# Substitutions in a minibinder against a sigma-70 family protein

The target is an RNA polymerase sigma factor of the sigma-70 family from Oscillospiraceae, or possibly one domain of it.

Target sequence: MGKSFLKLYDKYFDDVYRYIYFKTGNKWEADDLVSETFRKAYEKYKYLRGEPKPWIMAIARNTVIDFYRSKKNFAPMSDNEIDDLAYNYPIEEIFEKEEELTYLKQSLKSLNKEELEIINLRYFSDMKYNEIGKLLGKSENAIKTKAMRIHRKLGQVIQKLMEE

Starting minibinder, the first baseline: MTEEEIKELFEDALGKLLKDFAKEILKDSEKKKDKSLSFPYGDGYINIDFKKGLIEFLNPDGTVSRKVRFL

Predicted starting complex, target first:
Amino acid sequence: MGKSFLKLYDKYFDDVYRYIYFKTGNKWEADDLVSETFRKAYEKYKYLRGEPKPWIMAIARNTVIDFYRSKKNFAPMSDNEIDDLAYNYPIEEIFEKEEELTYLKQSLKSLNKEELEIINLRYFSDMKYNEIGKLLGKSENAIKTKAMRIHRKLGQVIQKLMEE
Amino acid sequence: MTEEEIKELFEDALGKLLKDFAKEILKDSEKKKDKSLSFPYGDGYINIDFKKGLIEFLNPDGTVSRKVRFL
Repeated sequence: MGKSFLKLYDKYFDDVYRYIYFKTGNKWEADDLVSETFRKAYEKYKYLRGEPKPWIMAIARNTVIDFYRSKKNFAPMSDNEIDDLAYNYPIEEIFEKEEELTYLKQSLKSLNKEELEIINLRYFSDMKYNEIGKLLGKSENAIKTKAMRIHRKLGQVIQKLMEE
Repeated sequence: MTEEEIKELFEDALGKLLKDFAKEILKDSEKKKDKSLSFPYGDGYINIDFKKGLIEFLNPDGTVSRKVRFL
């Protein structure tokens, strides 16, 4: 492993792990998918052009998608069903041991799959809005607008719970 | 990773998320400035003090493991 790849691994390991764990809610699957992500990244590293963070996060995202598609190959499913399951966020499993975080769980459950993906990329992968836009094929302004609506939704749930 | 390592890994990200939540709450009502919100997390708790503009992650013994300012 070259020193340049090791620097990339060290710099982005935590971001990749948080992204994948937030997607899977399961440490065993997360460990496996993180390993697979960096194995694929190592194989493709000599072809890396441009910003390394959006690049590694694209590999992580595709690795999760491929995993859930592979998992469904034992049962026939449409492409729409596969895409829906690939974006499934298991909020109860992610915060299973944090039962008293009910307010946060309720807030996150009010979000659709795209909104949860933006939260994951922004906060758990620490990506900037322009980087999220590149990854998701949307403008930076579209991501900022969606983020603003997400923050409003989440704040409204917490405000309600604070009022008793 | 162990479950404890995962929890620590998520605390930083959770702090950033809660920071933006707290700012959004204050935009809608100045009445919330005098309140705090406290809820369990792991073996300790998280406290959001809207007057101080401070989020604290607290260990079970009451010591602070992490602070995030949002004002």

All structures and effects on binding here are computed predictions, not measurements.

## Variant 1

What does F21->Y do in the binder's first helix?

Prediction: Affinity falls sharply, and the baseline stays. The phenylalanine rests against target L154 and I158, whereas the tyrosine variant cannot be placed reliably. This hydrophobic patch probably has no room or partner for the added hydroxyl.

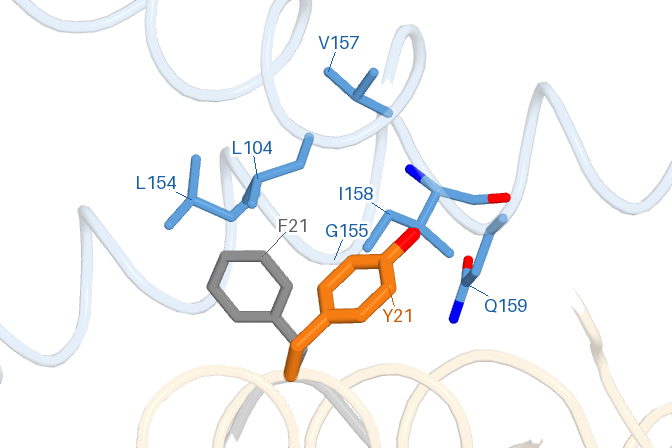
F21->Y, overlaid on the earlier design's pose near target L154, G155 and I158, with the old side chain gray, the new one orange and target residues blue. These views use one predicted model apiece and draw its polar contacts as dashes; the discussion ignores those that don't recur across predictions.

## Variant 2

How does P40->R, in the binder's first strand, compare?

Prediction: It ranks level with the baseline and is not kept. Proline and arginine both lie against target E100. The opposite charges could pair, but no salt bridge appears.

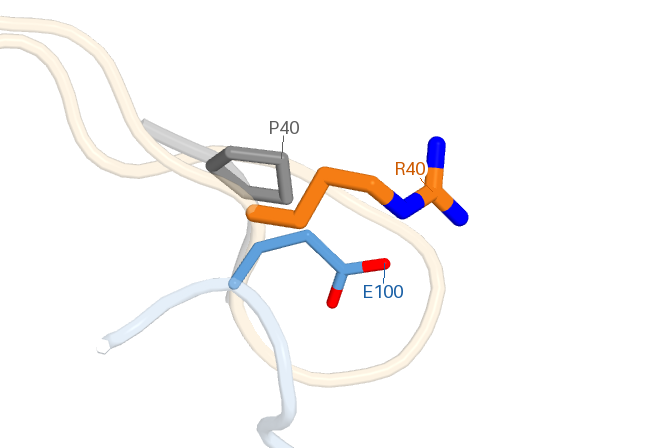
P40->R beside target E100.

## Variant 3

What follows from M1->W at the binder's N-terminus?

Prediction: Affinity decreases, so methionine stays. Methionine contacts target Y17, and its backbone hydrogen-bonds to target K27 and D31. Tryptophan adds contact with target F13 and D14 but gives up the D31 bond, while binder L9 loses target Y17. The bulky ring may unsettle this end of the interface.

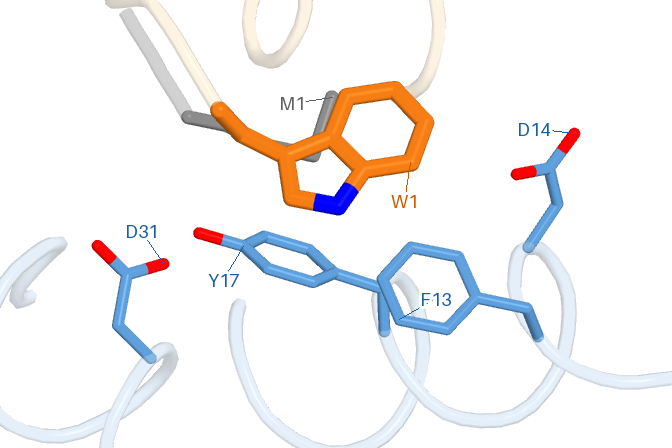
M1->W with target F13, D14, Y17 and D31.

## Variant 4

How does L14->F fare in the binder's first helix?

Prediction: Affinity is essentially unchanged, and leucine stays. Leucine only grazes target L104, whereas phenylalanine meets target F95, L101, L104 and F124. Binder M1 loses its backbone hydrogen bond to target K27, which may offset the extra hydrophobic contact.

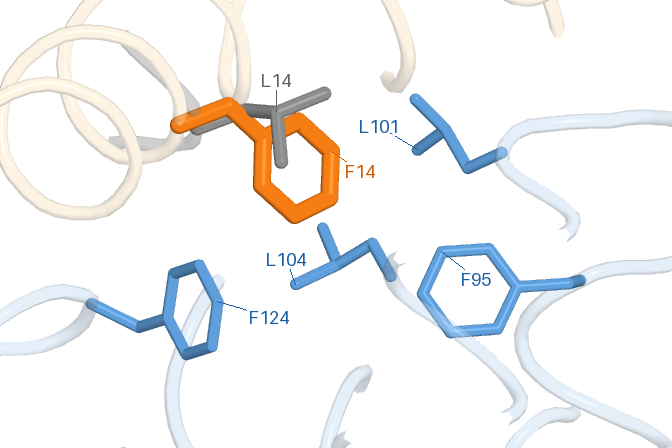
L14->F among target F95, L101, L104 and F124.

## Variant 5

What is the effect of L9->S in the binder's first helix?

Prediction: The effect is neutral, and the baseline stands. Leucine lies across target D14, Y17 and R18, with a backbone hydrogen bond to R18. Serine touches only R18 and hydrogen-bonds to it. Leucine's broader coverage seems dispensable on this partly charged surface.

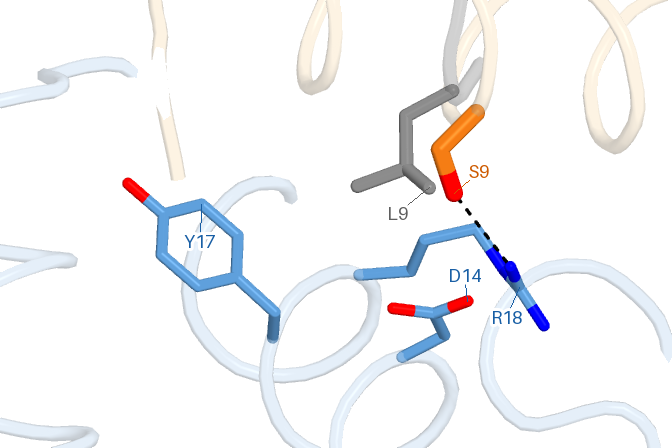
L9->S facing target D14, Y17 and R18.

## Variant 6

Where does Y41->F, in the binder's first strand, rank?

Prediction: It ranks alongside the baseline and is set aside. Tyrosine leans on target L101, while phenylalanine only brushes target E98. Binder I25 gains contact with target G155. Neither the hydroxyl nor this ring's contact with L101 appears essential.

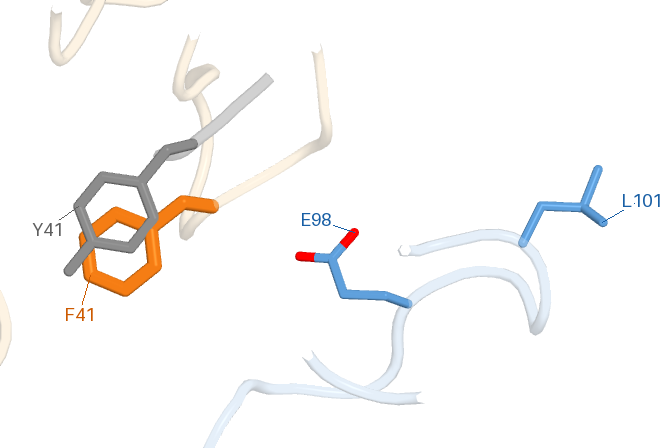
Y41->F near target E98 and L101.

## Variant 7

What happens with L17->Y in the binder's first helix?

Prediction: The variant scores below the baseline and is dropped. Leucine sits against target I119 and Y123. Tyrosine keeps both and reaches target L154, but binder D20 loses contact with target H151. A larger ring with a polar tip probably fits this hydrophobic site less well.

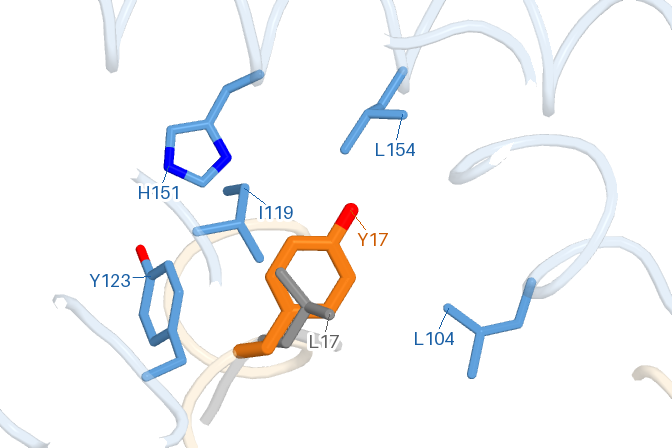
L17->Y with target I119, Y123, H151 and L154.

## Variant 8

How does K32->Y, in the loop after the binder's first helix, compare?

Prediction: Affinity increases, and this variant becomes the baseline. Lysine makes only glancing contact with target E163. Tyrosine settles against Q159 and M162 on the same target helix. Its flat ring plausibly covers surface that the flexible lysine leaves exposed.

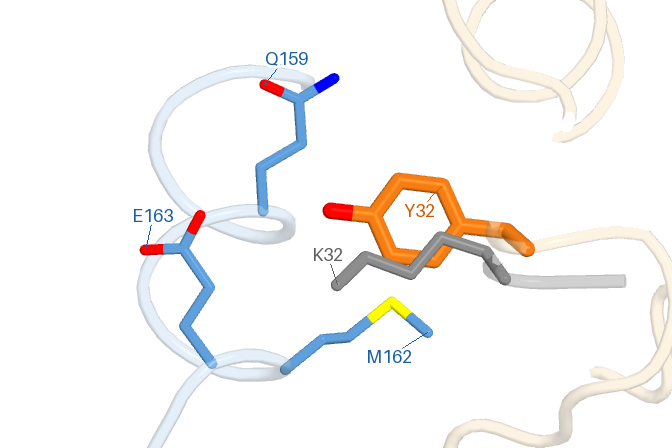
K32->Y beside target Q159, M162 and E163.

## Variant 9

What does D20->Y do in the binder's first helix?

Prediction: The effect is strongly negative, so aspartate stays. Aspartate both touches and hydrogen-bonds to target Y123. Tyrosine keeps the contact without the bond, and binder F21 loses target G155. The lost bond and the added bulk may both contribute.

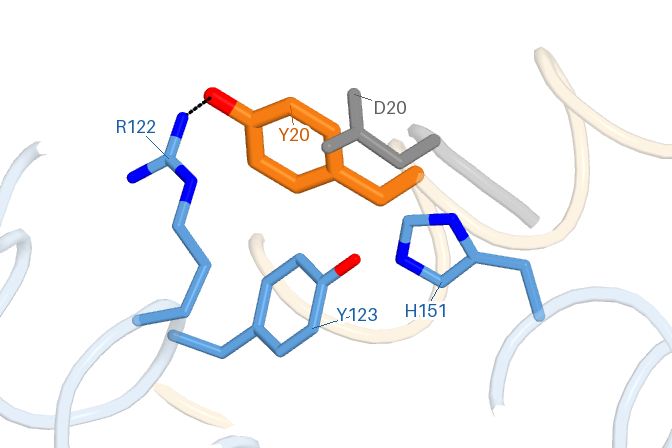
D20->Y near target R122, Y123 and H151.

## Variant 10

How does L37->Q fare in the binder's first strand?

Prediction: Affinity holds about steady, and the baseline is retained. Leucine touches target I158 and M162, while glutamine keeps only M162. Tolerance of a polar amide suggests a partly exposed position.

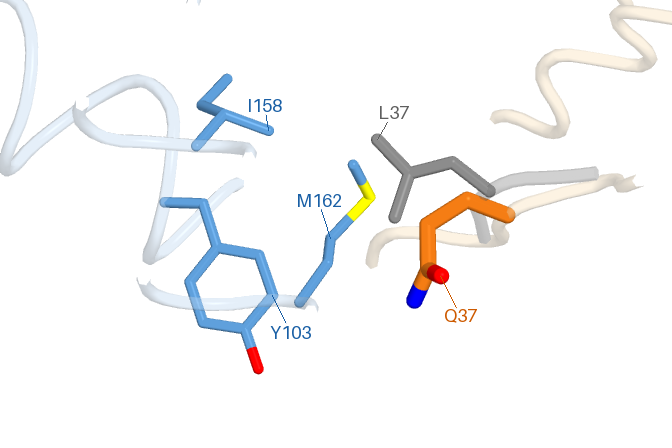
L37->Q with target Y103, I158 and M162.

## Variant 11

What follows from L9->Y in the binder's first helix?

Prediction: Affinity falls, and leucine stays. Tyrosine keeps leucine's contacts with target D14 and R18 and hydrogen-bonds to D14, but loses target Y17. Binder E3 gains a salt bridge to target K97, yet binder F10 loses target F22 and I94, and binder M1 loses its bond to target D31. Since serine is tolerated here, the ring's bulk is the likelier problem.

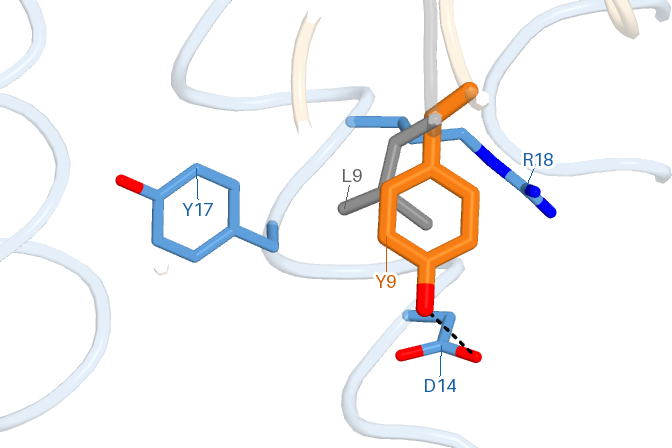
L9->Y facing target D14, Y17 and R18.

## Variant 12

What is the effect of K31->V in the loop after the binder's first helix?

Prediction: The variant scores about even with the baseline and is not adopted. Lysine forms a salt bridge with target E163, whereas valine has no lasting contact with the target. The charge pair seems to add little, perhaps because water competes for it.

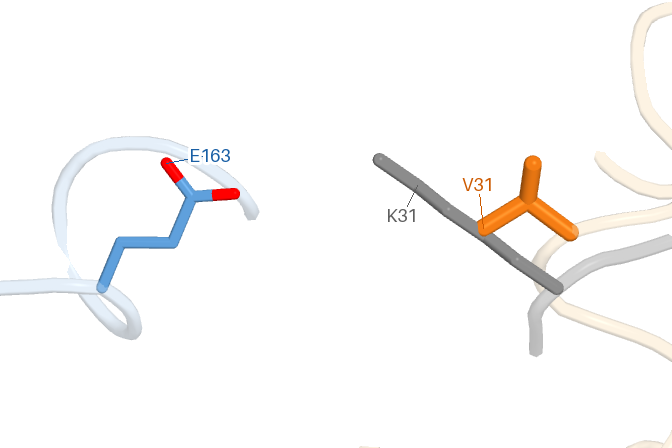
K31->V near target E163.

## Variant 13

Where does F21->I, in the binder's first helix, rank?

Prediction: It ranks much higher and becomes the baseline, with Y32 carried along. Isoleucine keeps phenylalanine's contacts with target L154 and I158 but no longer touches G155. Elsewhere, binder K7 gains a salt bridge to target E100, and binder L9 and F10 gain interactions with target R18. Binder F10 loses target I94 and F95, and binder M1 loses target F13. The smaller hydrophobic side chain may let the whole helix seat better.

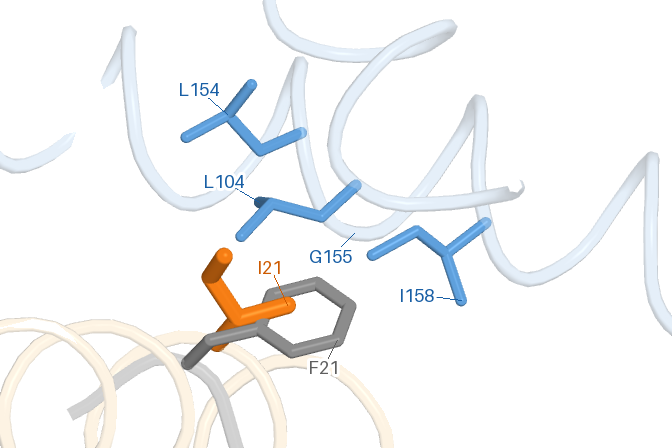
F21->I among target L104, L154, G155 and I158.

## Variant 14

What happens with E3->K near the start of the binder's first helix?

Prediction: Affinity changes little, so glutamate stays. Glutamate skims target K27, while lysine forms a salt bridge with target E96. Binder Y41 also picks up target E100. A charge pair at this edge apparently brings no net benefit.

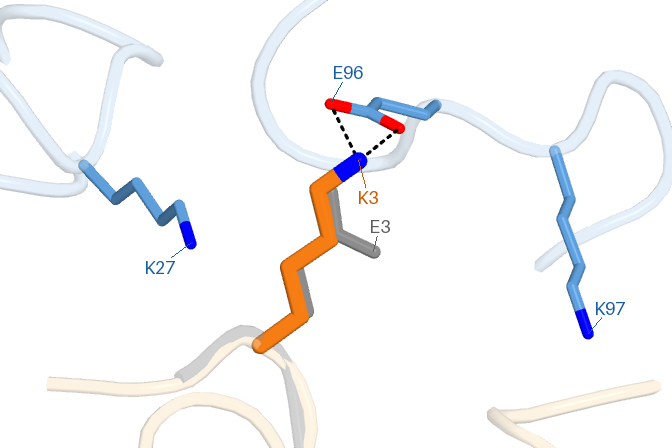
E3->K with target K27, E96 and K97.

## Variant 15

How does I21->S compare in the binder's first helix?

Prediction: The variant ranks lower, and isoleucine stays. Serine gives up target L154 and I158 and hydrogen-bonds to target H151 instead. Binder L14 and L17 change hydrophobic partners, and binder K7 loses its salt bridge to target E100. Serine is probably too small and polar to cover the patch that isoleucine fills.

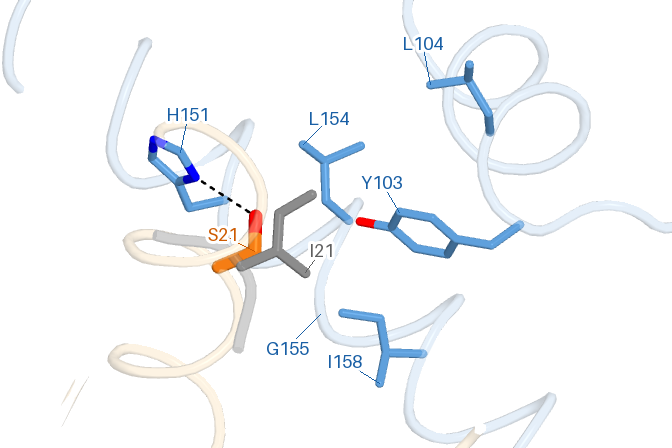
I21->S near target H151, L154 and I158.

## Variant 16

What does L17->K do in the binder's first helix?

Prediction: Affinity decreases steeply, and the baseline is unchanged. Leucine nestles among target L104, I119 and Y123, but lysine leaves the complex without a dependable modelled arrangement. Burying a charge here is likely costly. Together with the tyrosine result, this suggests a need for a nonpolar side chain of moderate size.

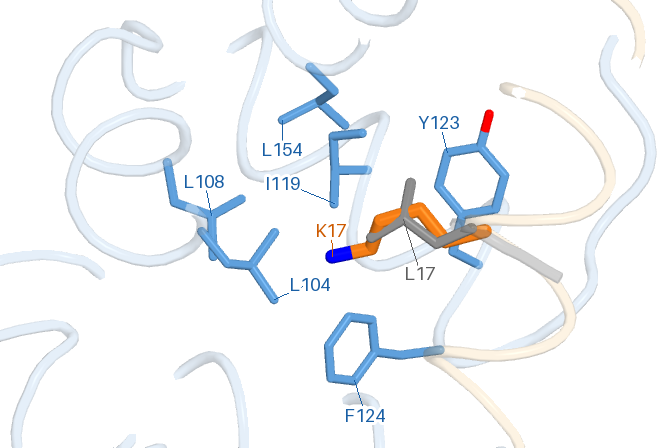
L17->K among target L104, I119, Y123 and F124.

## Variant 17

How does G42->F fare in the loop after the binder's first strand?

Prediction: Affinity rises, and F42 joins I21 and Y32 in the new baseline. Phenylalanine preserves glycine's backbone hydrogen bond to target E100 and adds contact with target F95, which binder F10 now touches too. This aromatic cluster on a target loop seems to outweigh what is lost: binder I6 against target Y17, binder F10 against target F22, and the salt bridge from binder K7 to target E100.

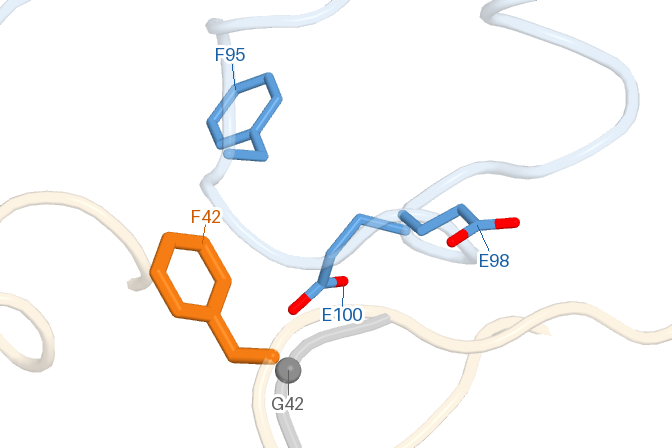
G42->F beside target F95, E98 and E100.

## Variant 18

What is the effect of L37->I in the binder's first strand?

Prediction: The effect is negligible, and leucine is retained. In this baseline, leucine touches target Y103 and M162, and isoleucine trades Y103 for target L161. Gains and losses along the binder's first helix appear to balance. As with glutamine, M162 contact survives, and the exact side chain seems to matter little.

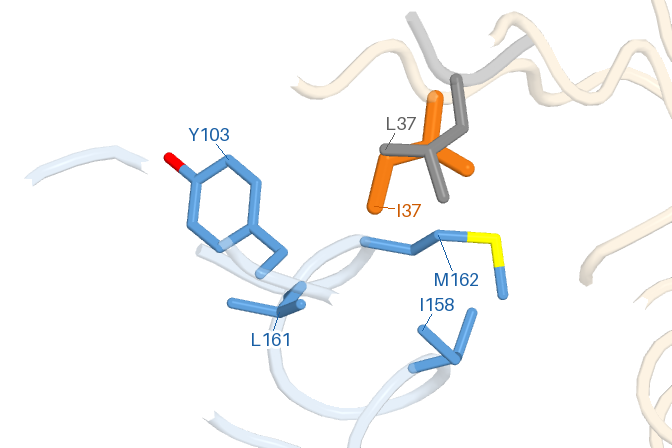
L37->I with target Y103, L161 and M162.

## Variant 19

What follows from E3->I near the start of the binder's first helix?

Prediction: The variant scores on a par with the baseline and is not kept. Glutamate here sits close to the like-charged target E96, while isoleucine lies against target K27. Binder M1, I6 and F10 gain interactions as binder L17, I21 and F39 lose some. Removing the possible repulsion makes no clear difference.

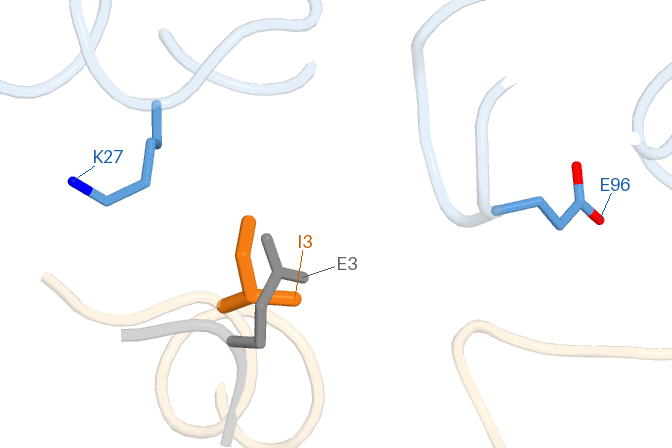
E3->I near target K27 and E96.

## The final design

The best design combines K32->Y, F21->I and G42->F. Its predicted affinity is far above that of the start, and its interface is modelled with confidence.

Final sequence: MTEEEIKELFEDALGKLLKDIAKEILKDSEKYKDKSLSFPYFDGYINIDFKKGLIEFLNPDGTVSRKVRFL

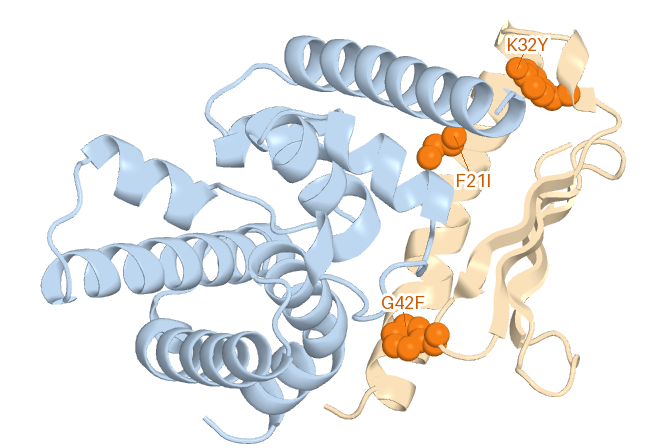
The final complex, with the target pale blue, the binder pale orange and side chains that differ from the start shown as orange spheres.

## What the predictions favor for this target

The binder's first helix carries the most sensitive positions. The predictions favor medium-sized aliphatic side chains at binder 17 and 21: leucine against target L104, I119 and Y123, and isoleucine against target L154 and I158. At binder 20 they favor aspartate, which hydrogen-bonds to target Y123, over tyrosine. Binder F10 also makes broad contact, with target R18, Y21, F95 and F124, although no variant tests it.

Aromatic rings are favored in the binder's loops, with tyrosine 32 against target Q159 and M162 and phenylalanine 42 against target F95. Binder positions 3, 14, 31, 37, 40 and 41 tolerate the substitutions tried, and making or breaking a peripheral salt bridge at 3 or 31 barely moves predicted affinity.

The predictions argue against tryptophan at binder 1, tyrosine at 9, 17, 20 or 21, lysine at 17 and serine at 21. They favor a snug, nonpolar center over added bulk, with large rings placed where the loops can reach uncovered target surface.